Designing a minibinder against a cyanobacterial helix-turn-helix domain protein

The target is a helix-turn-helix domain protein from Cyanobacteriota: MSKTFGKRIREARQYKGFSQRDLAALVKVDYTYLSKLENDRAEYPPKEEIIQSLAHHLDLDAYELRDLAGRIAPEDAKVVQELVKTYPKQMPVLFRQMRDNPELAQKFIREATQAESEEE

The starting minibinder is: SNDSKIITLIVILANIVVIIAKEIGEYEDGIFILKFLLKQAEKMPESPQKERAIKIIKSQIKELKQ

Predicted starting complex, target first:
């Protein structure tokens, strides 16, 4: 069975011998939030600094945790922000077209999935 | 798996939508697009990745509504 974000951090925590309270204190998050993360029930995704802190204290790869959490790296977020700044008149038009034409998003997802399945 | 790759793509797109919505100030349009992406995630076969993706996108919608 594939590991989830919560399962991965819980197993690492248990291997290190930390209680959930111990780890929450180390990472500087609310105990309840950590418990929800471990059970894949958190209401919001962990921020990058929380991912980095978890990886540090659990001796895990931050890339692995970020991938499991579905987060985009801060450097990549900045690239998107700069793209918007480069095309300030075009981006709102594109965004509105995506809103008004949901089939465009469906087509994009389908084509991207098709490209992924063409492994060599 | 292919399902996992689709879910990952949906979440990446959702993250990008949030960034753009905030940068151009189009929060309502962002919410509408996120609701579409949420529906795409909900159509996927049951998996832990699906459940997490749904929660991530719901939290992003909440974030833009603030």
């Amino acid at each position: 069975m594939s590991k989830t974000f919560g399962k991965r951090i819980r197993e690492a925590r248990q291997y290190k011998g930390f209680s959930q309270r111990d780890l929450a204190a180390l990472v500087k998050v609310d105990y309840t939030y950590l418990s929800k993360l471990e059970n894949d029930r958190a209401e919001y995704p962990p921020k990058e600094e929380i991912i980095q802190s978890l990886a540090h204290h659990l001796d895990l790869d931050a890339y692995e945790l970020r991938d499991l959490a579905g987060r985009i790296a801060p450097e990549d977020a900045k690239v998107v922000q700069e793209l918007v700044k480069t095309y300030p008149k075009q981006m709102p038009v594109l965004f509105r077209q995506m809103r008004d034409n949901p089939e465009l998003a469906q087509k994009f997802i389908r084509e991207a999935t098709q490209a992924e399945s063409e492994e060599e | 798996s292919n399902d996992s790759k689709i879910i990952t793509l949906i979440v990446i797109l959702a993250n990008i939508v949030v960034i753009i919505a905030k940068e151009i100030g189009e929060y309502e349009d962002g919410i509408f697009i996120l609701k579409f992406l949420l529906k795409q995630a909900e159509k996927m076969p049951e998996s832990p990745q699906k459940e997490r993706a749904i929660k991530i996108i719901k939290s992003q919608i909440k974030e833009l509504k603030q």

Structures and effects alike are computed rather than measured, with each effect drawn from a comparison of predicted interfaces.

What happens when the binder's first helix takes leucine 13 to proline and isoleucine 16 to methionine?

Result: The mutant is predicted to impair binding relative to the parent, the best design so far. Leu13 grazes the target's Phe108 and Ile109, and Ile16 rests against its Val80. The mutant cannot be placed reliably, perhaps because proline disrupts the helix, and the starting design remains the parent.

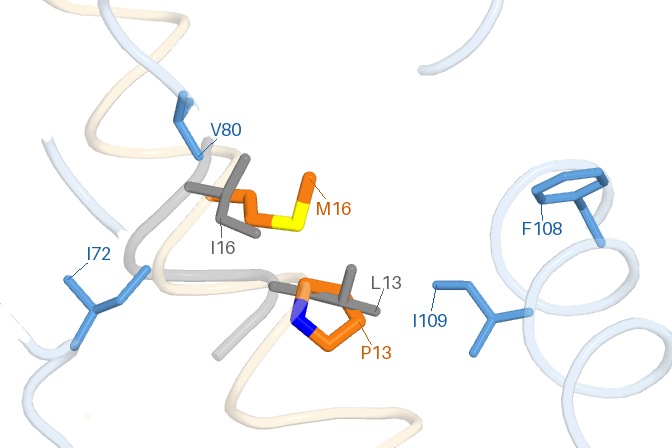
Leucine 13 to proline and isoleucine 16 to methionine, with old side chains gray, new ones orange, and target residues including Val80, Phe108 and Ile109 blue. In every panel, a dashed line is a polar contact in that particular model; the discussion ignores those that don't recur across predictions.

How does the first helix respond to valine 17 to tryptophan and alanine 21 to arginine?

Result: The modelled interface deteriorates sharply, so the parent stays. Both original side chains are small and sit against the target's Phe95. Their bulky replacements may leave that ring no room, though the mutant's position is too uncertain to show this.

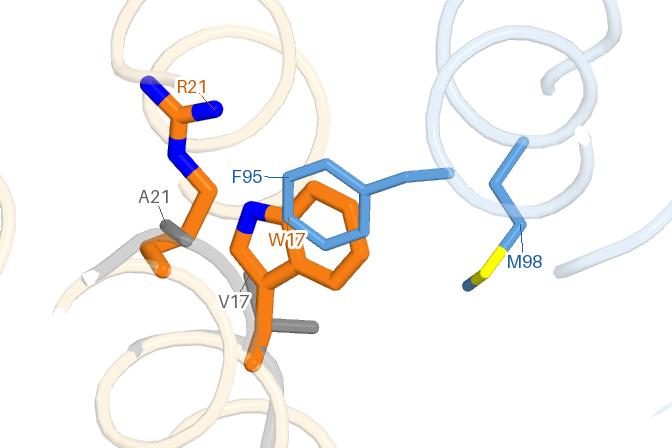
Valine 17 to tryptophan and alanine 21 to arginine, laid onto the parent's pose beside target Phe95 and Met98.

What about leucine 13 to tyrosine with alanine 21 to isoleucine?

Result: The predicted effect is strongly negative, and neither substitution is kept. No dependable complex emerges. Tyrosine would bring a hydroxyl toward the target's nonpolar Phe108 and Ile109, while isoleucine could crowd its Phe95, and either might be responsible.

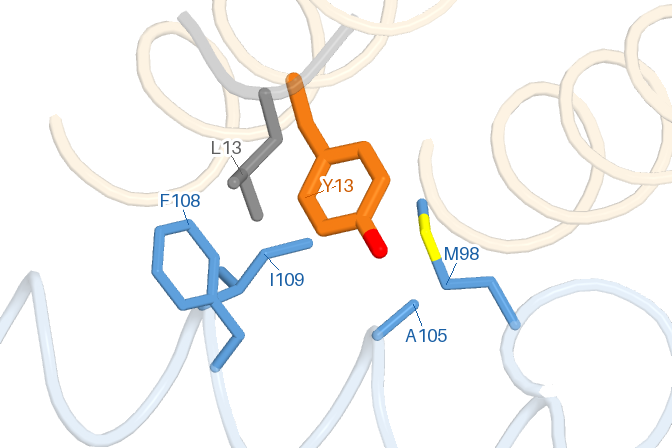
Leucine 13 to tyrosine, with target Met98, Ala105, Phe108 and Ile109.

What comes of isoleucine 19 to leucine and isoleucine 24 to threonine, further along the same helix?

Result: The pair is predicted to impair binding severely and is dropped. In the parent, Ile19 lies against the target's Ala77, Val80 and Gln81, and Ile24 covers its Pro92 and Phe95. Leucine shifts a branch point and threonine gives up nonpolar surface, which may explain why the mutant finds no clear placement.

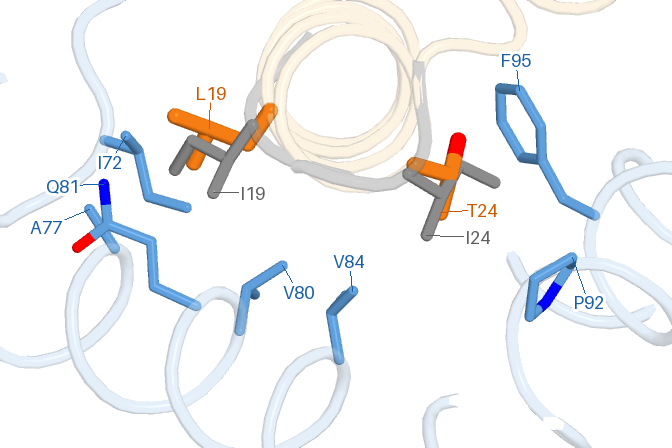
Isoleucine 19 to leucine and isoleucine 24 to threonine, with target Ala77, Val80, Gln81, Pro92 and Phe95.

How do isoleucine 6 to glutamate and alanine 21 to arginine fare together?

Result: The modelled interface deteriorates greatly, and the parent stands. Ile6, early in the first helix, lightly touches the target's Ile109 and Thr113, where a charge may be unwelcome. The new contacts are unresolved, but another setback involving a larger residue 21 suggests that space beside the target's Phe95 is tight.

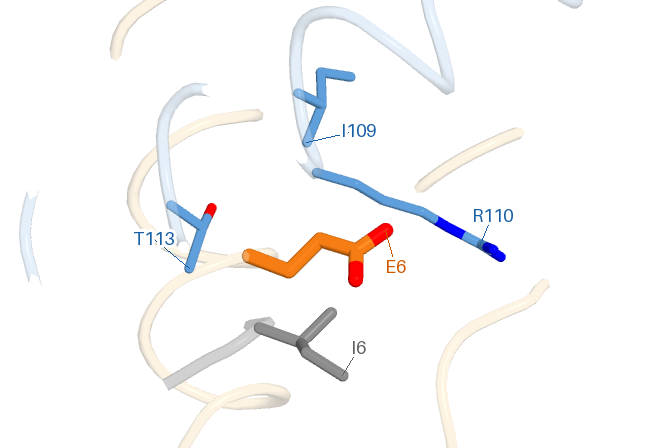
Isoleucine 6 to glutamate, with target Ile109, Arg110 and Thr113.

What if isoleucine 6 to leucine is paired with isoleucine 19 to threonine?

Result: The predicted effect is again strongly negative, and both are discarded. Leucine keeps position 6 nonpolar, whereas threonine puts a smaller, more polar group where Ile19 meets the target's Ala77 and Val80. The latter looks more disruptive, but without a trustworthy pose that is only an inference.

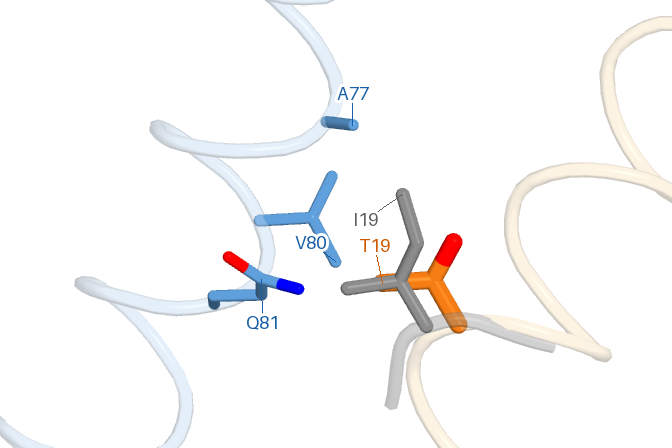
Isoleucine 19 to threonine, with target Ala77, Val80 and Gln81.

What do asparagine 15 to tyrosine and glutamate 23 to methionine do in the first helix?

Result: They are predicted to impair binding greatly, leaving the parent in place. Asn15 hydrogen bonds to the backbone of the target's Gly70 and touches its Ile72, while Glu23 leans on its Gln81 and Val84. The mutant has no settled pose, possibly because tyrosine is too long to reproduce that backbone bond.

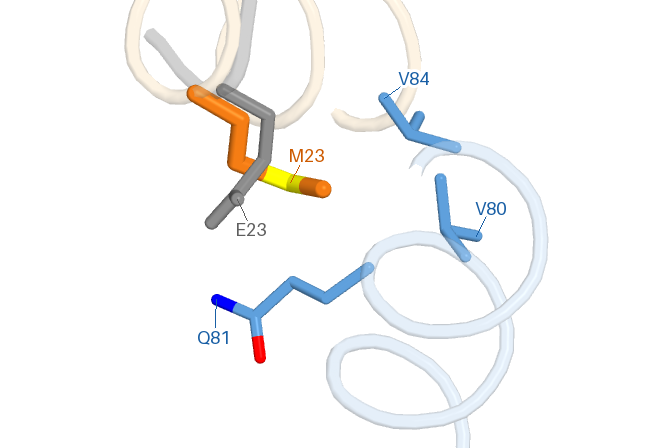
Glutamate 23 to methionine, laid onto the parent's pose near target Val80, Gln81 and Val84.

What follows from lysine 5 to arginine and isoleucine 10 to methionine, near the start of that helix?

Result: The modelled interface improves, and this mutant becomes the parent. Lys5 simply rests against the target's Glu116, whereas Arg5 forms a salt bridge with it and a hydrogen bond to neighbouring Ser117. Met10, like Ile10, only brushes the target's Ile109. Arginine's broad charged tip is a plausible cause, although Leu13 and Ile19 also gain packing, against the target's Ile109 and Ile72 respectively.

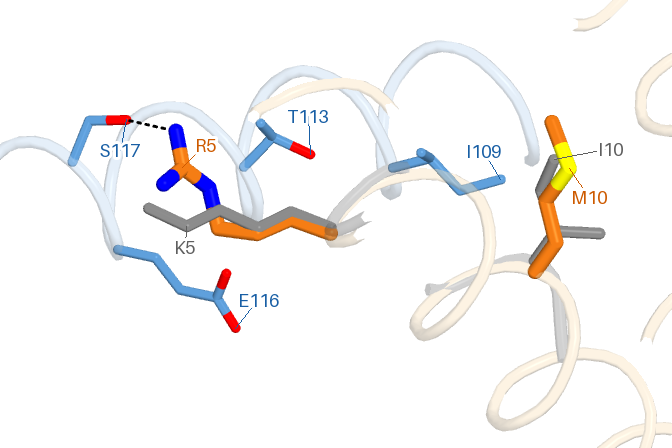
Lysine 5 to arginine and isoleucine 10 to methionine, with the old binder laid onto the new pose near target Ile109, Glu116 and Ser117.

How does the binder's second helix take phenylalanine 32 to threonine and glutamine 40 to isoleucine?

Result: The predicted effect is positive, and both substitutions carry forward. Thr32 touches the target's Arg99 as Phe32 does, and Ile40 replaces a hydrogen bond to the target's Gln106 with packing. The binder's Phe36 shifts from Gln106 to Arg99, and Met10 settles against the target's Ile109. These exchanges do not single out a cause.

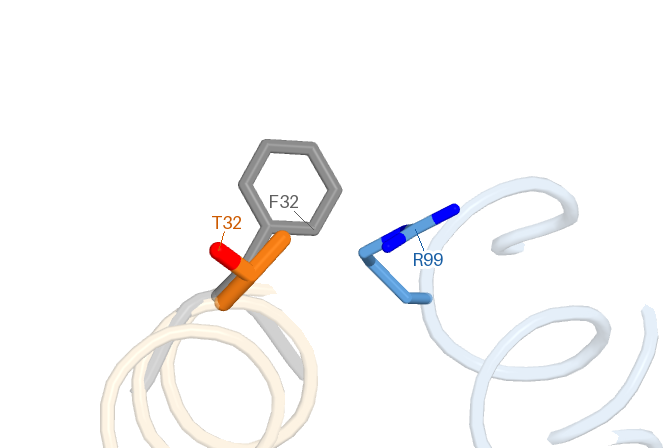
Phenylalanine 32 to threonine, beside target Arg99.

What is the effect of valine 11 to isoleucine in the first helix and phenylalanine 36 to histidine in the second?

Result: The mutant is predicted to improve binding and takes over as parent. Position 11 stays against the target's Gly70. His36 keeps the contact with the target's Pro102 and hydrogen bonds to the backbone of its Arg99, which a phenylalanine ring cannot do. That bond may contribute, as may a new salt bridge from the binder's Arg52 to the target's Asp67.

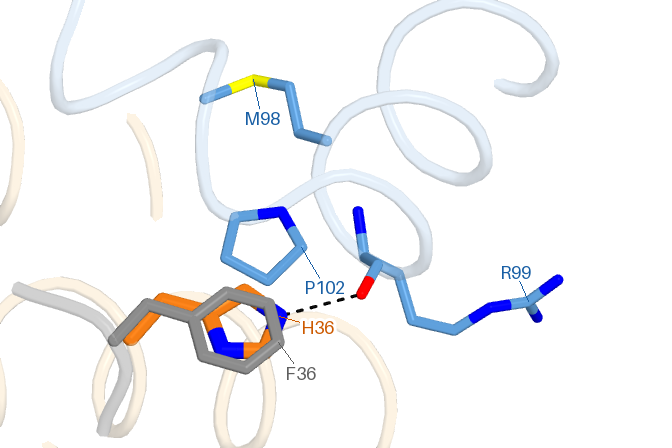
Phenylalanine 36 to histidine, with target Met98, Arg99 and Pro102.

What about isoleucine 7 to leucine with methionine 10 to isoleucine?

Result: Predicted binding is essentially unchanged, so the parent is retained. Neither residue at first-helix position 7 makes lasting contact with the target, and Ile10 meets the target's Ile109 as Met10 does. Position 10 seems to accept either nonpolar side chain. The binder's Arg52 loses its salt bridge without evident cost.

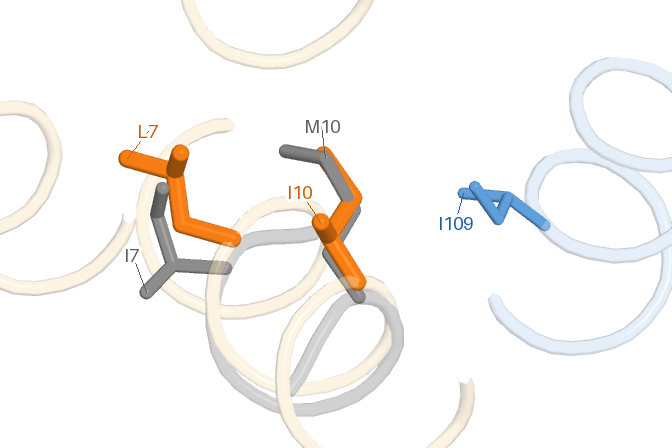
Methionine 10 to isoleucine and isoleucine 7 to leucine, with target Ile109.

What happens with valine 17 to threonine and, in the binder's third helix, arginine 52 to valine?

Result: The modelled interface deteriorates, and the mutant is set aside. Thr17 still meets the target's Phe95 but brings a hydroxyl to a nonpolar contact. Val52 gives up a salt bridge and a backbone hydrogen bond with the target's Asp67 and only skims its Leu68. Either change could outweigh the gains elsewhere, which include a salt bridge from Lys62 to the target's Glu43.

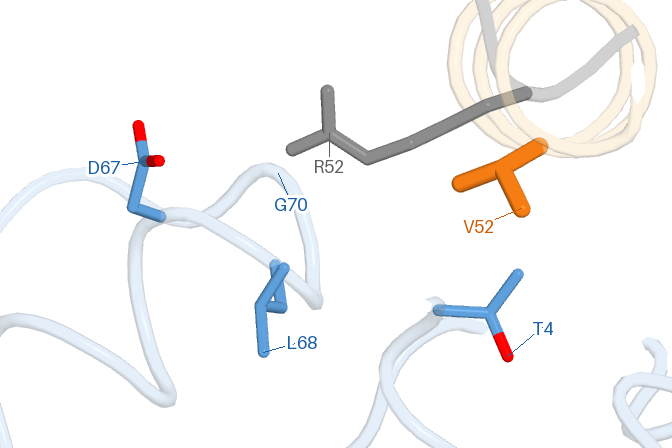
Arginine 52 to valine, with target Asp67, Leu68 and Gly70.

How do leucine 13 to phenylalanine and isoleucine 19 to tyrosine compare with the parent?

Result: The predicted effect is neutral, and the parent stays. Phe13 reaches the target's Met98 and Phe108 as well as the Ala105 that leucine touches. Tyr19 keeps the target's Ala77 and Gln81 and trades Val80 for Ile72. Both rings appear to fit, but any benefit may be offset as Ile6 loses the target's Ile109 and Arg52 loses its salt bridge.

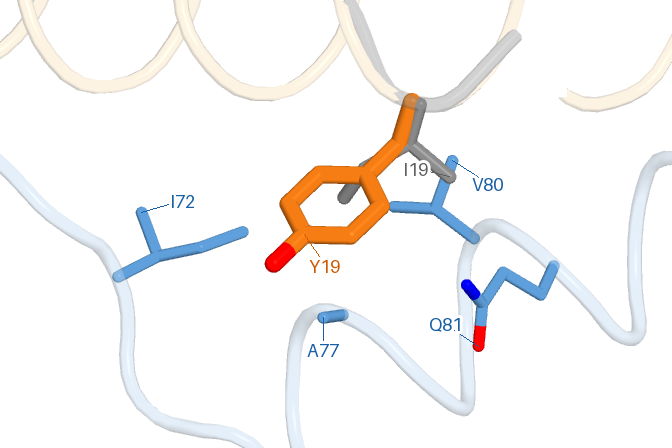
Isoleucine 19 to tyrosine, with target Ile72, Ala77, Val80 and Gln81.

What comes of isoleucine 19 to valine with alanine 21 to leucine?

Result: This mutant is predicted to impair binding severely and is not kept. Its placement is uncertain, but valine would reach less far toward the target's Ala77, Val80 and Gln81, and leucine adds bulk beside its Phe95. Every enlargement of Ala21 has accompanied a large decline, though always alongside another substitution.

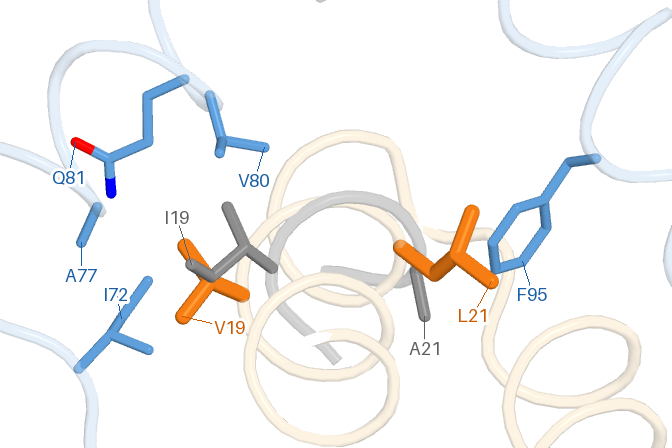
Isoleucine 19 to valine and alanine 21 to leucine, laid onto the parent's pose near target Ala77, Val80, Gln81 and Phe95.

What if leucine 13 to serine, isoleucine 20 to tyrosine, threonine 32 to glutamine and leucine 37 to tyrosine are combined across the first two helices?

Result: The modelled interface deteriorates sharply, and the parent holds. In the parent, Leu13 touches the target's Ala105, Ile20 nestles among its Val84, Met91 and Phe95, Thr32 meets its Arg99, and Leu37 grazes its Ala105 and Ile109. Serine removes nonpolar surface and the tyrosines may be too large, but no reliable pose is available to separate these explanations.

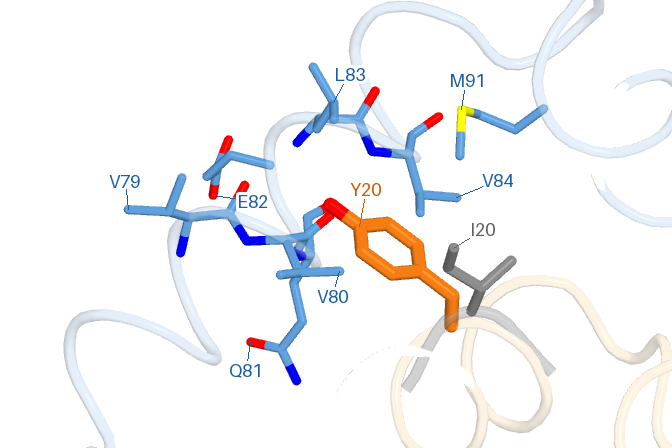
Isoleucine 20 to tyrosine, laid onto the parent's pose near target Val80, Val84 and Met91.

How does the binder fare with leucine 9 to asparagine in the first helix, plus glutamine 49 to arginine, arginine 52 to valine and isoleucine 56 to valine in the third?

Result: The predicted effect is positive, and all four are kept. Where Leu9 lies against the target's Ala112 and Thr113, Asn9 hydrogen bonds to its Thr113 and Glu116. Gln49 has no stable contact, but Arg49 takes over the salt bridge and backbone bond to the target's Asp67, which may be why losing Arg52 is tolerable here. Val56 adds the target's Pro45 to its Gly70 contact, and nearby Lys55 gains a bond to the backbone of the target's Ala42.

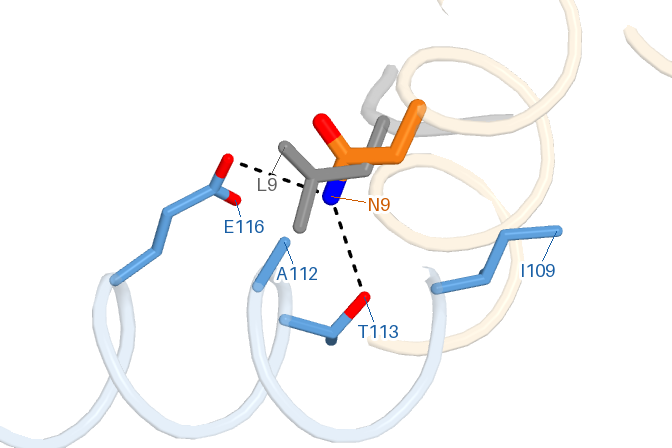
Leucine 9 to asparagine, with target Ile109, Ala112, Thr113 and Glu116.

This mutant is the best design overall, with a confidently modelled interface and predicted binding far better than at the start: SNDSRIITNMIILANIVVIIAKEIGEYEDGITILKHLLKIAEKMPESPRKEVAIKVIKSQIKELKQ

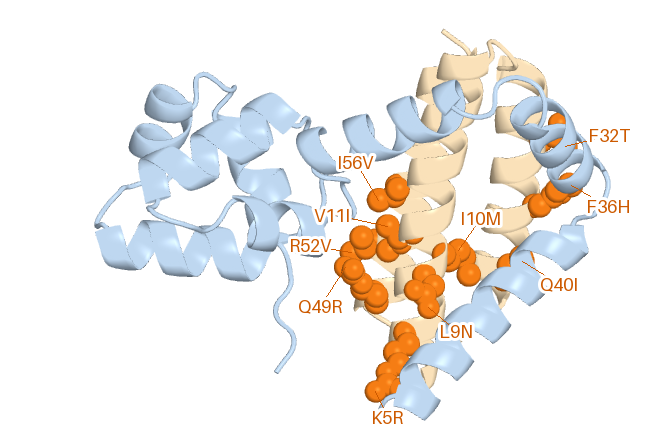
The final complex, with the target pale blue, the binder pale orange and side chains that differ from the start as orange spheres.

The predictions favor a binder with a closely fitted nonpolar core. Its Val17, Ala21, Ile20, Ile24 and Ile33 surround the target's Phe95, while Ile16 and Ile19 cover the target's Val80, and Ile6, Met10 and Leu13 meet the target's Ile109.

Around that core, they favor polar side chains with specific partners. The binder's Asn15 and His36 bond to the target backbone at Gly70 and Arg99, and its Asp29 pairs with the Arg99 side chain. Arg5 ends up engaging the target's Ser117 and Glu120, Asn9 reaches the target's Thr113 and Glu116, and a third-helix arginine holds the target's Asp67.

Since no substitution is tested alone, the cautions are inferences. The predictions favor keeping binder position 21 small, positions 17, 20 and 24 aliphatic, and Asn15 intact. Leucine or phenylalanine suits position 13, where proline, serine and tyrosine appear only in poorer mutants. Isoleucine or tyrosine suits position 19, where leucine, valine and threonine each accompany a large loss in predicted binding.